Engineer: The surface this nanobody covers is a helix and the neighbouring loop and strand of a bacterial YgjP-like metallopeptidase domain-containing protein.

The target sequence is: MMFSKKHYLQNKLKAKEIILESLIFFAALYGVKYKKVAIRNQRTRWGSCSKSGNLNFNYKVAFLPKLQRDYVIVHEVCHLIEFNHSKRFWAQVERTIPNYKEIKKQVRSTTLVM

The starting nanobody is: QVQLVESGGGMVQPGGSLRLSCAASGFSLSKSVASWVRRAPGKGPEWVSVISMDGSRKSYADSVEGRFTISRDNAKNTLYLQMNSLKPEDTALYYCARHYADPDLRFYDYWGQGTQVTVSS

This is the structural model for those sequences.
């Protein structure tokens, strides 16, 4: 736990830069706006999107393999279009992550244990 | 003063080529994601292409994939769109846009005034 907190504090700014570059890229691609973004150190989530357009990302997203990182970011960006996990939501994800079913499984198997 | 000024539009026959430029002033384009968007007569805005801050990531709408190339020259503070094999359907007012977040994480979109591209025989 103390090692994880130290790692978070040392890497928060770098993680923010990496996540924001990808987020701004996909927000522009999808033609959507987010209200605020925050970088968190949570044990149970990779990311979230509120109904008002506030995005949260675990800082560890920045250290995922690129396609897994992009998937998490695209997932939350697509909630700015479709708030639930309907067919329409997944159609939006597929526009940029065509193999999202496999990537989703990989992200699920990458636990936030550490 | 933050400005984006597009140029390079004009009239061209089908199959022709044009290179659009977008000159940025009042800010460093290198800190922005940049995109091209077009508005055809009687239609809403259509995303054309987007490029990452360092140019390592590019994406294109299906309708232009393989014909258009986005690029940036951060030293010249300029964004480009090379348009080849132009079709009448590409006729539109073309805008460049910048996308960035300030230190307070507020998101901004700024647009240029546009440059007209007309593809007709």
């Amino acid at each position: 736990m103390m090692f994880s907190k130290k790692h978070y504090l040392q890497n928060k700014l770098k993680a923010k830069e990496i996540i924001l570059e990808s987020l701004i890229f996909f927000a522009a691609l999808y033609g959507v706006k987010y209200k605020k973004v925050a970088i968190r150190n949570q044990r149970t989530r990779w990311g979230s999107c509120s109904k008002s357009g506030n995005l949260n990302f675990n800082y560890k997203v920045a250290f995922l393999p690129k396609l897994q990182r992009d998937y998490v970011i695209v997932h939350e960006v697509c909630h700015l279009i479709e708030f639930n996990h309907s067919k329409r939501f997944w159609a939006q994800v597929e526009r940029t992550i065509p193999n999202y079913k496999e990537i989703k499984k990989q992200v699920r198997s990458t636990t936030l244990v550490m | 003063q933050v400005q984006l000024v597009e140029s390079g539009g004009g009239m061209v026959q089908p199959g022709g080529s044009l290179r659009l430029s977008c000159a940025a002033s009042g800010f460093s384009l290198s800190k922005s994601v940049a995109s091209w968007v077009r508005r055809a007569p009687g239609k809403g805005p259509e995303w054309v292409s987007v490029i990452s801050m360092d140019g390592s990531r590019k994406s294109y709408a299906d309708s232009v994939e393989g014909r258009f190339t986005i690029s940036r020259d951060n030293a010249k503070n300029t964004l480009y769109l090379q348009m080849n094999s132009l079709k009448p359907e590409d006729t539109a007012l073309y805008y460049c846009a910048r996308h960035y977040a300030d230190p307070d994480l507020r998101f901004y979109d700024y647009w240029g005034q546009g440059t007209q591209v007309t593809v007709s025989s």

How do they meet?

Analyst: All structures and binding outcomes here are computed predictions, not measurements. With each chain numbered sequentially, binder V33, W47, V50 and H99 cover a hydrophobic patch formed by target I24, F25, A28 and L29. In CDR2, R57 pairs with target D70, while CDR3 reaches toward target K33 through V37. Each variant is compared with the parent, the best design so far.

Engineer: What happens with V50P in CDR2, plus L105F and D109N in CDR3?

Analyst: The variant is predicted to bind more weakly. In the parent, V50 rests on target F25 and L29, L105 meets target K16, L20 and V37, and D109 grazes target K33. No reliable pose emerges. Proline may distort the backbone, but the mutations cannot be judged separately.

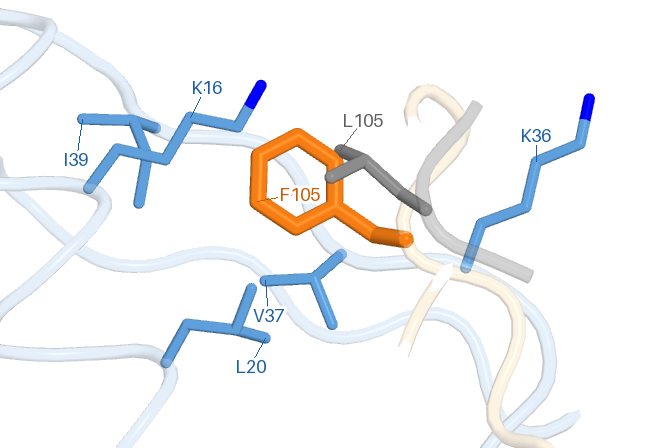
Binder L105F is shown near target K16, L20 and V37, with the old side chain gray, the new one orange and target residues blue. Only one of the repeated predictions is pictured each time, with dashes for its possible hydrogen bonds; the description keeps to bonds found in a majority of the models.

Engineer: What about V33M in CDR1 with H99K and F107M in CDR3?

Analyst: Predicted binding is far weaker. The original residues cover much of the site: V33 lies against target I24 and F25, H99 against A28, and F107 against I24, K33 and Y34. Long, flexible replacements may fit this surface poorly, though there is no dependable structure to confirm that.

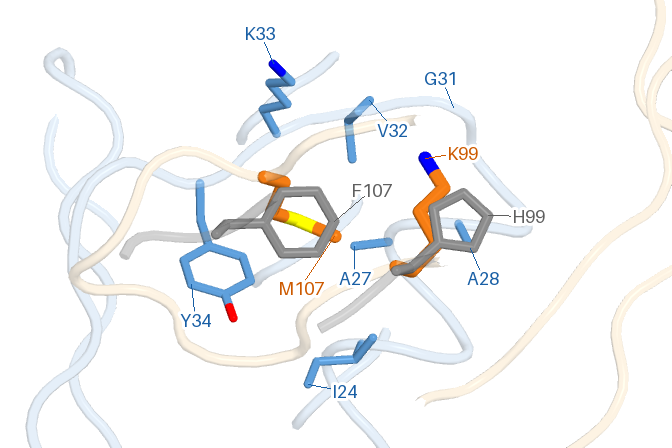
Binder F107M and H99K are overlaid on the parent's pose beside target I24, A28, K33 and Y34.

Engineer: And Y100E alone, in CDR3?

Analyst: It is expected to bind more weakly. Y100 only brushes target I24, and the variant cannot be placed with confidence, so contacts explain little. The tyrosine might support the shape of its own loop.

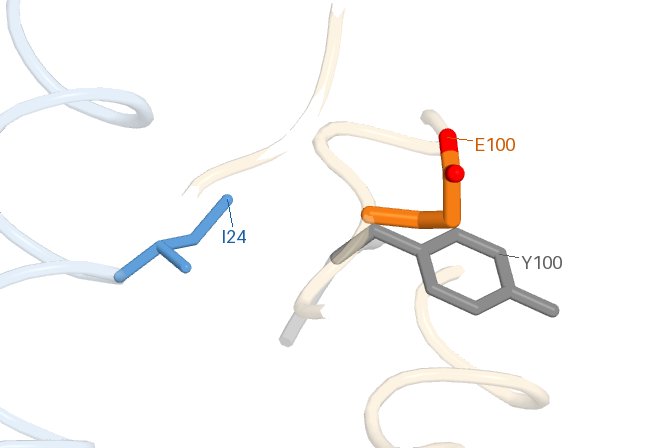
Binder Y100E appears beside target I24.

Engineer: How does A101Y fare, one position along?

Analyst: This too is predicted to bind more weakly. The alanine lightly contacts target I24 and Y34. A large ring may be hard to accommodate there, although the variant's pose is uncertain.

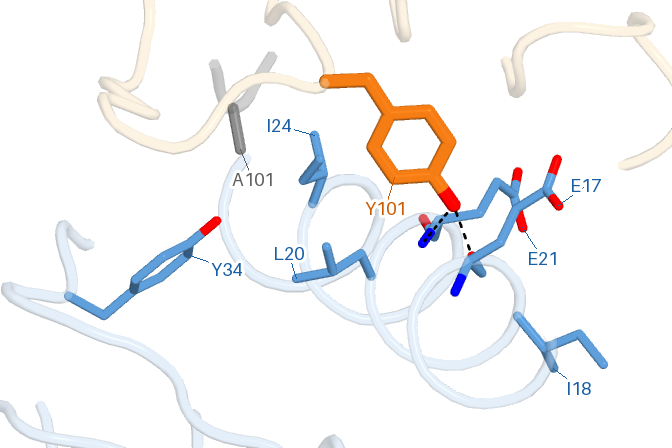
Binder A101Y is drawn with target L20, E21, I24 and Y34.

Engineer: What do S52N and M53F do in CDR2?

Analyst: The variant is predicted to bind more tightly and becomes the parent. S52 hardly reaches target E21 and F25, whereas N52 hydrogen-bonds to E21, its amide a natural donor for a carboxylate. F53 leans on E21 as methionine does, and binder S59 gains contact with target F25. The hydrogen bond is a plausible contributor, but neither mutation is tested alone.

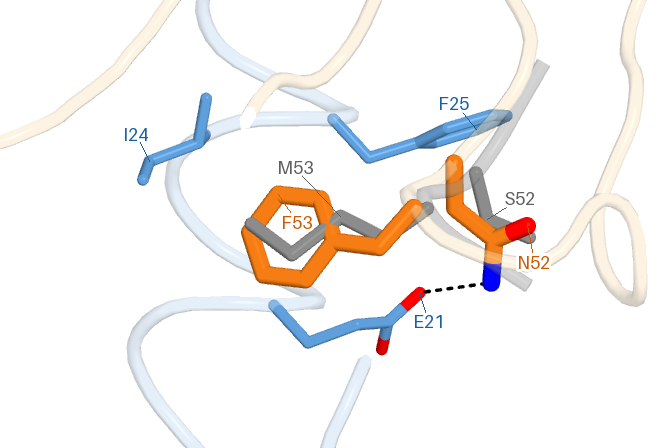
Binder S52N and M53F are shown with target E21, I24 and F25.

Engineer: Suppose R57K in CDR2 comes with Y100A in CDR3?

Analyst: Modelled binding becomes far weaker. In this parent, R57 forms salt bridges with target E21 and D70 and lies against F25, while Y100 skims target I24. Lysine keeps the charge but lacks arginine's broad guanidinium group. With no trustworthy pose, either mutation could be responsible.

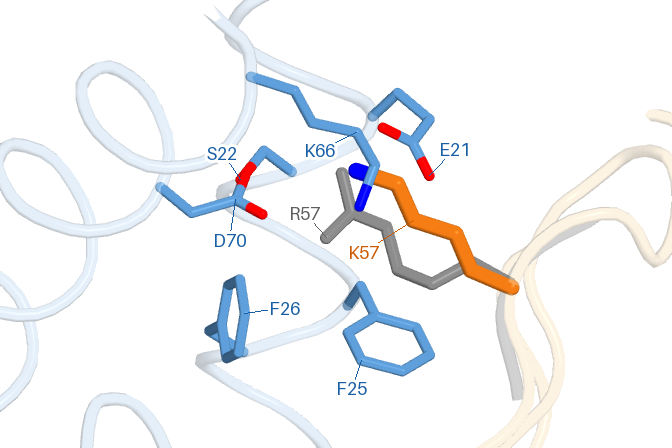
Binder R57K is superimposed on the parent's pose near target E21, F25, K66 and D70.

Engineer: And R57K with R106Y in CDR3?

Analyst: Again, the prediction is much weaker binding. K57 keeps its contacts with target D70 and F25 and stays near the positive K66, but loses the salt bridge to E21. Y106 settles against target K35 and K36, where arginine only grazes K35, and binder F107 gains a backbone hydrogen bond to K35. Losing the E21 link may outweigh those gains, though R106Y could carry its own cost.

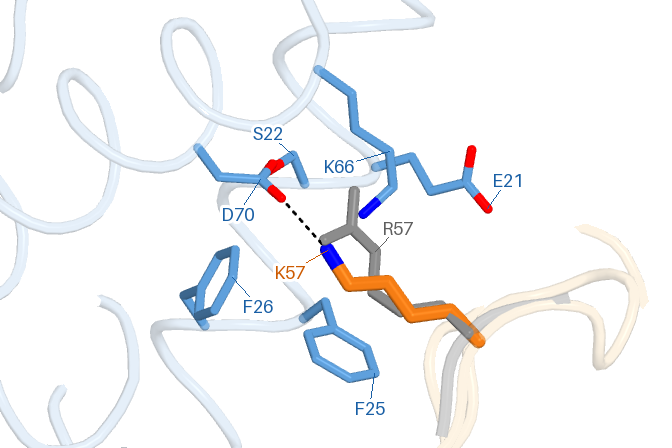
Binder R57K appears among target E21, F25, K66 and D70.

Engineer: What does A101W do in CDR3?

Analyst: The variant is predicted to bind more weakly. Tryptophan presses against target L20 and I24, which alanine scarcely reaches. Added contact does not explain a loss, but as with tyrosine, the bulk may strain the loop.

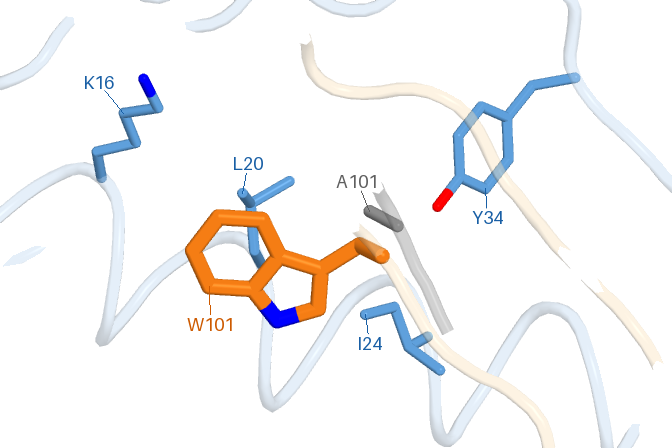
Binder A101W is drawn beside target K16, L20, I24 and Y34.

Engineer: How about A101F together with V50I and K58E in CDR2?

Analyst: Weaker binding is predicted. I50 adds target A28 to valine's contacts with F25 and L29, and F101 spreads over target L20, L23, I24 and Y34. Position 58 stays marginal to target F25. Elsewhere, binder N52 gains contact with F25 as S59 loses it, and binder H99 and F107 meet I24. The broader packing leaves the result unexplained; bulk at 101 and the charge reversal at 58 are possible causes.

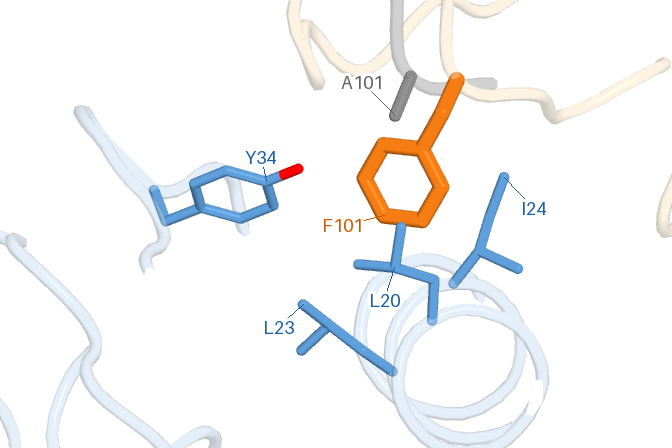
Binder A101F is shown with target L20, L23, I24 and Y34.

Engineer: What follows from F107S in CDR3?

Analyst: It is predicted to bind more tightly, and the mutation is carried forward. Phenylalanine rests on target A27, K33 and Y34. Serine keeps the Y34 contact and adds a backbone-mediated hydrogen bond with K33 and a backbone-to-backbone bond with K35. The smaller side chain probably lets CDR3 approach the target's main chain.

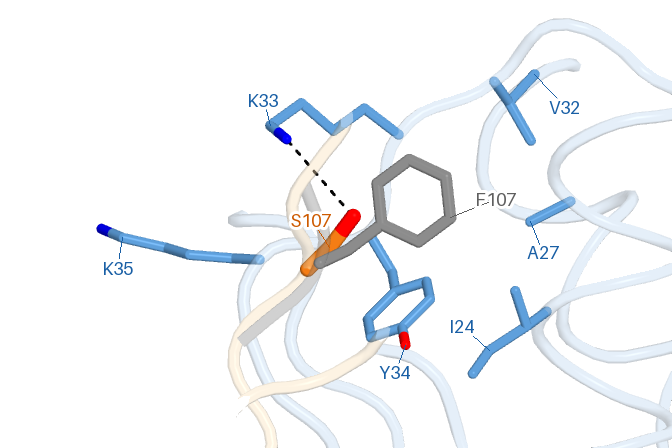
Binder F107S appears beside target A27, K33, Y34 and K35.

Engineer: What about S30G in CDR1, with L105G and Y108L in CDR3?

Analyst: Computed binding is tighter, making this the parent. G105 gives up leucine's packing against target K16, L20 and V37 but keeps the backbone hydrogen bond to V37. Position 30 has no lasting target contact before or after, and 108 still just brushes target K33. These contacts do not explain the gain. Glycine may ease the backbone pairing, but its effect is not isolated.

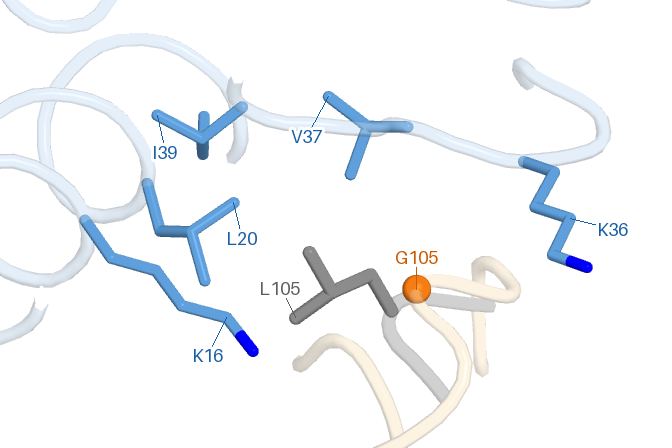
Binder L105G is drawn near target K16, L20 and V37.

Engineer: How do S107I and D109T fare in CDR3?

Analyst: The variant is expected to bind far more weakly. I107 contacts target I24 and Y34 but lacks serine's hydrogen bonds to K33 and K35. T109 loses the salt bridge that D109 makes with target K33 in this parent. Binder G105 trades its bond to target V37 for one to Y34, while target E21 loses its pairing with binder R57 and sits near the like-charged binder D54. The disturbance seems to spread across the interface.

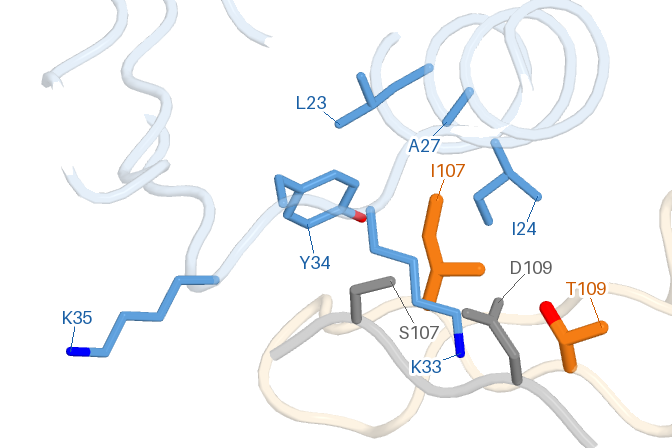
Binder S107I and D109T are shown with target I24, K33, Y34 and K35.

Engineer: And A101V in CDR3?

Analyst: Predicted binding is about the same, so the parent stays. Alanine now rests on target L20, and valine extends that contact to I24, Y34 and V37. A small branched side chain apparently fits without adding a net benefit.

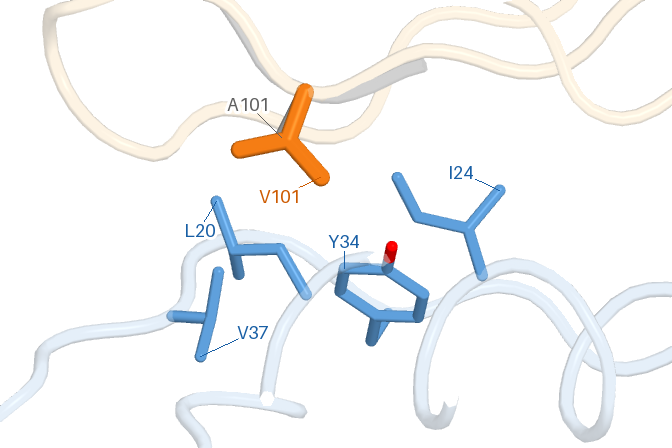
Binder A101V appears among target L20, I24, Y34 and V37.

Engineer: What if R57K in CDR2 accompanies Y100R and A101P in CDR3?

Analyst: That variant is predicted to bind far more weakly. In the parent, R57 bridges target E21 and D70, Y100 grazes target I24 and Y34, and A101 meets target L20. The new pose is unresolved. Lysine may bridge less well, and the other mutations may reshape CDR3.

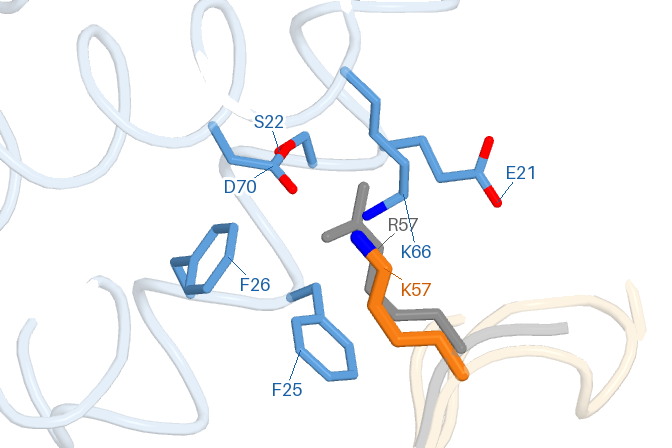
Binder R57K is drawn with target E21, F25, K66 and D70.

Engineer: How does A101T in CDR3 compare?

Analyst: Modelled binding is essentially unchanged, and alanine is retained. Threonine keeps the contact with target L20 and hydrogen-bonds to Y34. Meanwhile, binder S107 loses its backbone bond to target K35, and binder D109 its salt bridge to target K33. The gain and losses may cancel.

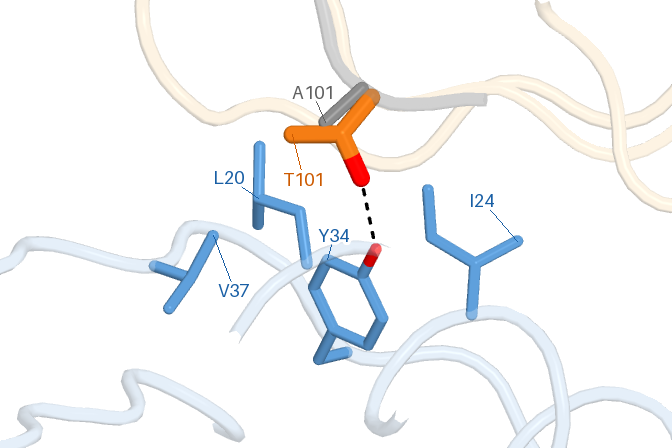
Binder A101T is shown beside target L20, I24, Y34 and V37.

Engineer: What about V33F in CDR1, K58S in CDR2 and R106E in CDR3?

Analyst: Much weaker binding is predicted. V33 sits against target I24 and F25, whereas K58 only skims F25 and R106 skims target Y34, K35 and K36. Phenylalanine could crowd the helix, and the other mutations remove positive charge, but without a credible pose the cause stays open.

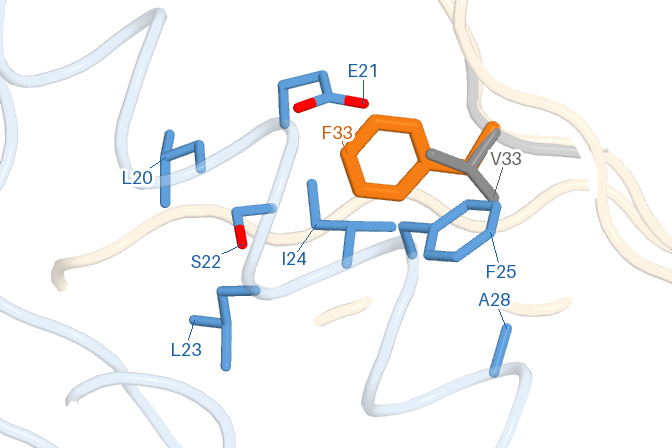
Binder V33F is overlaid on the parent's pose near target E21, I24, F25 and A28.

Engineer: Which design comes out best overall?

Analyst: The one carrying S30G, S52N, M53F, L105G, F107S and Y108L. It is predicted to bind far more tightly than the start, and its interface is modelled with confidence.

Its sequence is: QVQLVESGGGMVQPGGSLRLSCAASGFSLGKSVASWVRRAPGKGPEWVSVINFDGSRKSYADSVEGRFTISRDNAKNTLYLQMNSLKPEDTALYYCARHYADPDGRSLDYWGQGTQVTVSS

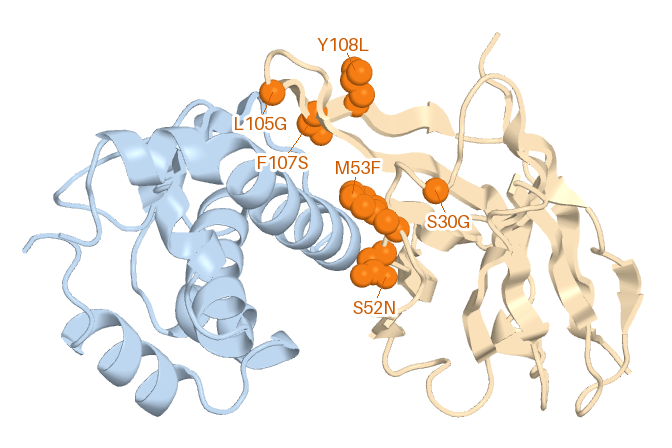
The whole final complex is shown with the target pale blue, the binder pale orange and side chains that differ from the start as orange spheres.

Engineer: So what does this target want from a binder?

Analyst: Over target I24, F25, A28 and L29, the predictions favor compact hydrophobic residues at binder 33 and 50, alongside H99. At target E21 and D70, they favor a hydrogen-bond donor at binder 52, with F53 beside it, and arginine at 57. Along target K33 through V37, they favor backbone pairing through small residues, serine at binder 107 and perhaps glycine at 105, with binder D109 facing K33.

They disfavor large aromatics at binder 101, where alanine, valine and threonine perform alike, and bulky hydrophobic residues at 107. Every variant replacing binder V33, V50, R57 or Y100 is also predicted to bind more weakly, although only Y100 is changed alone. On this surface, extra side-chain contact is a poor guide to tighter predicted binding.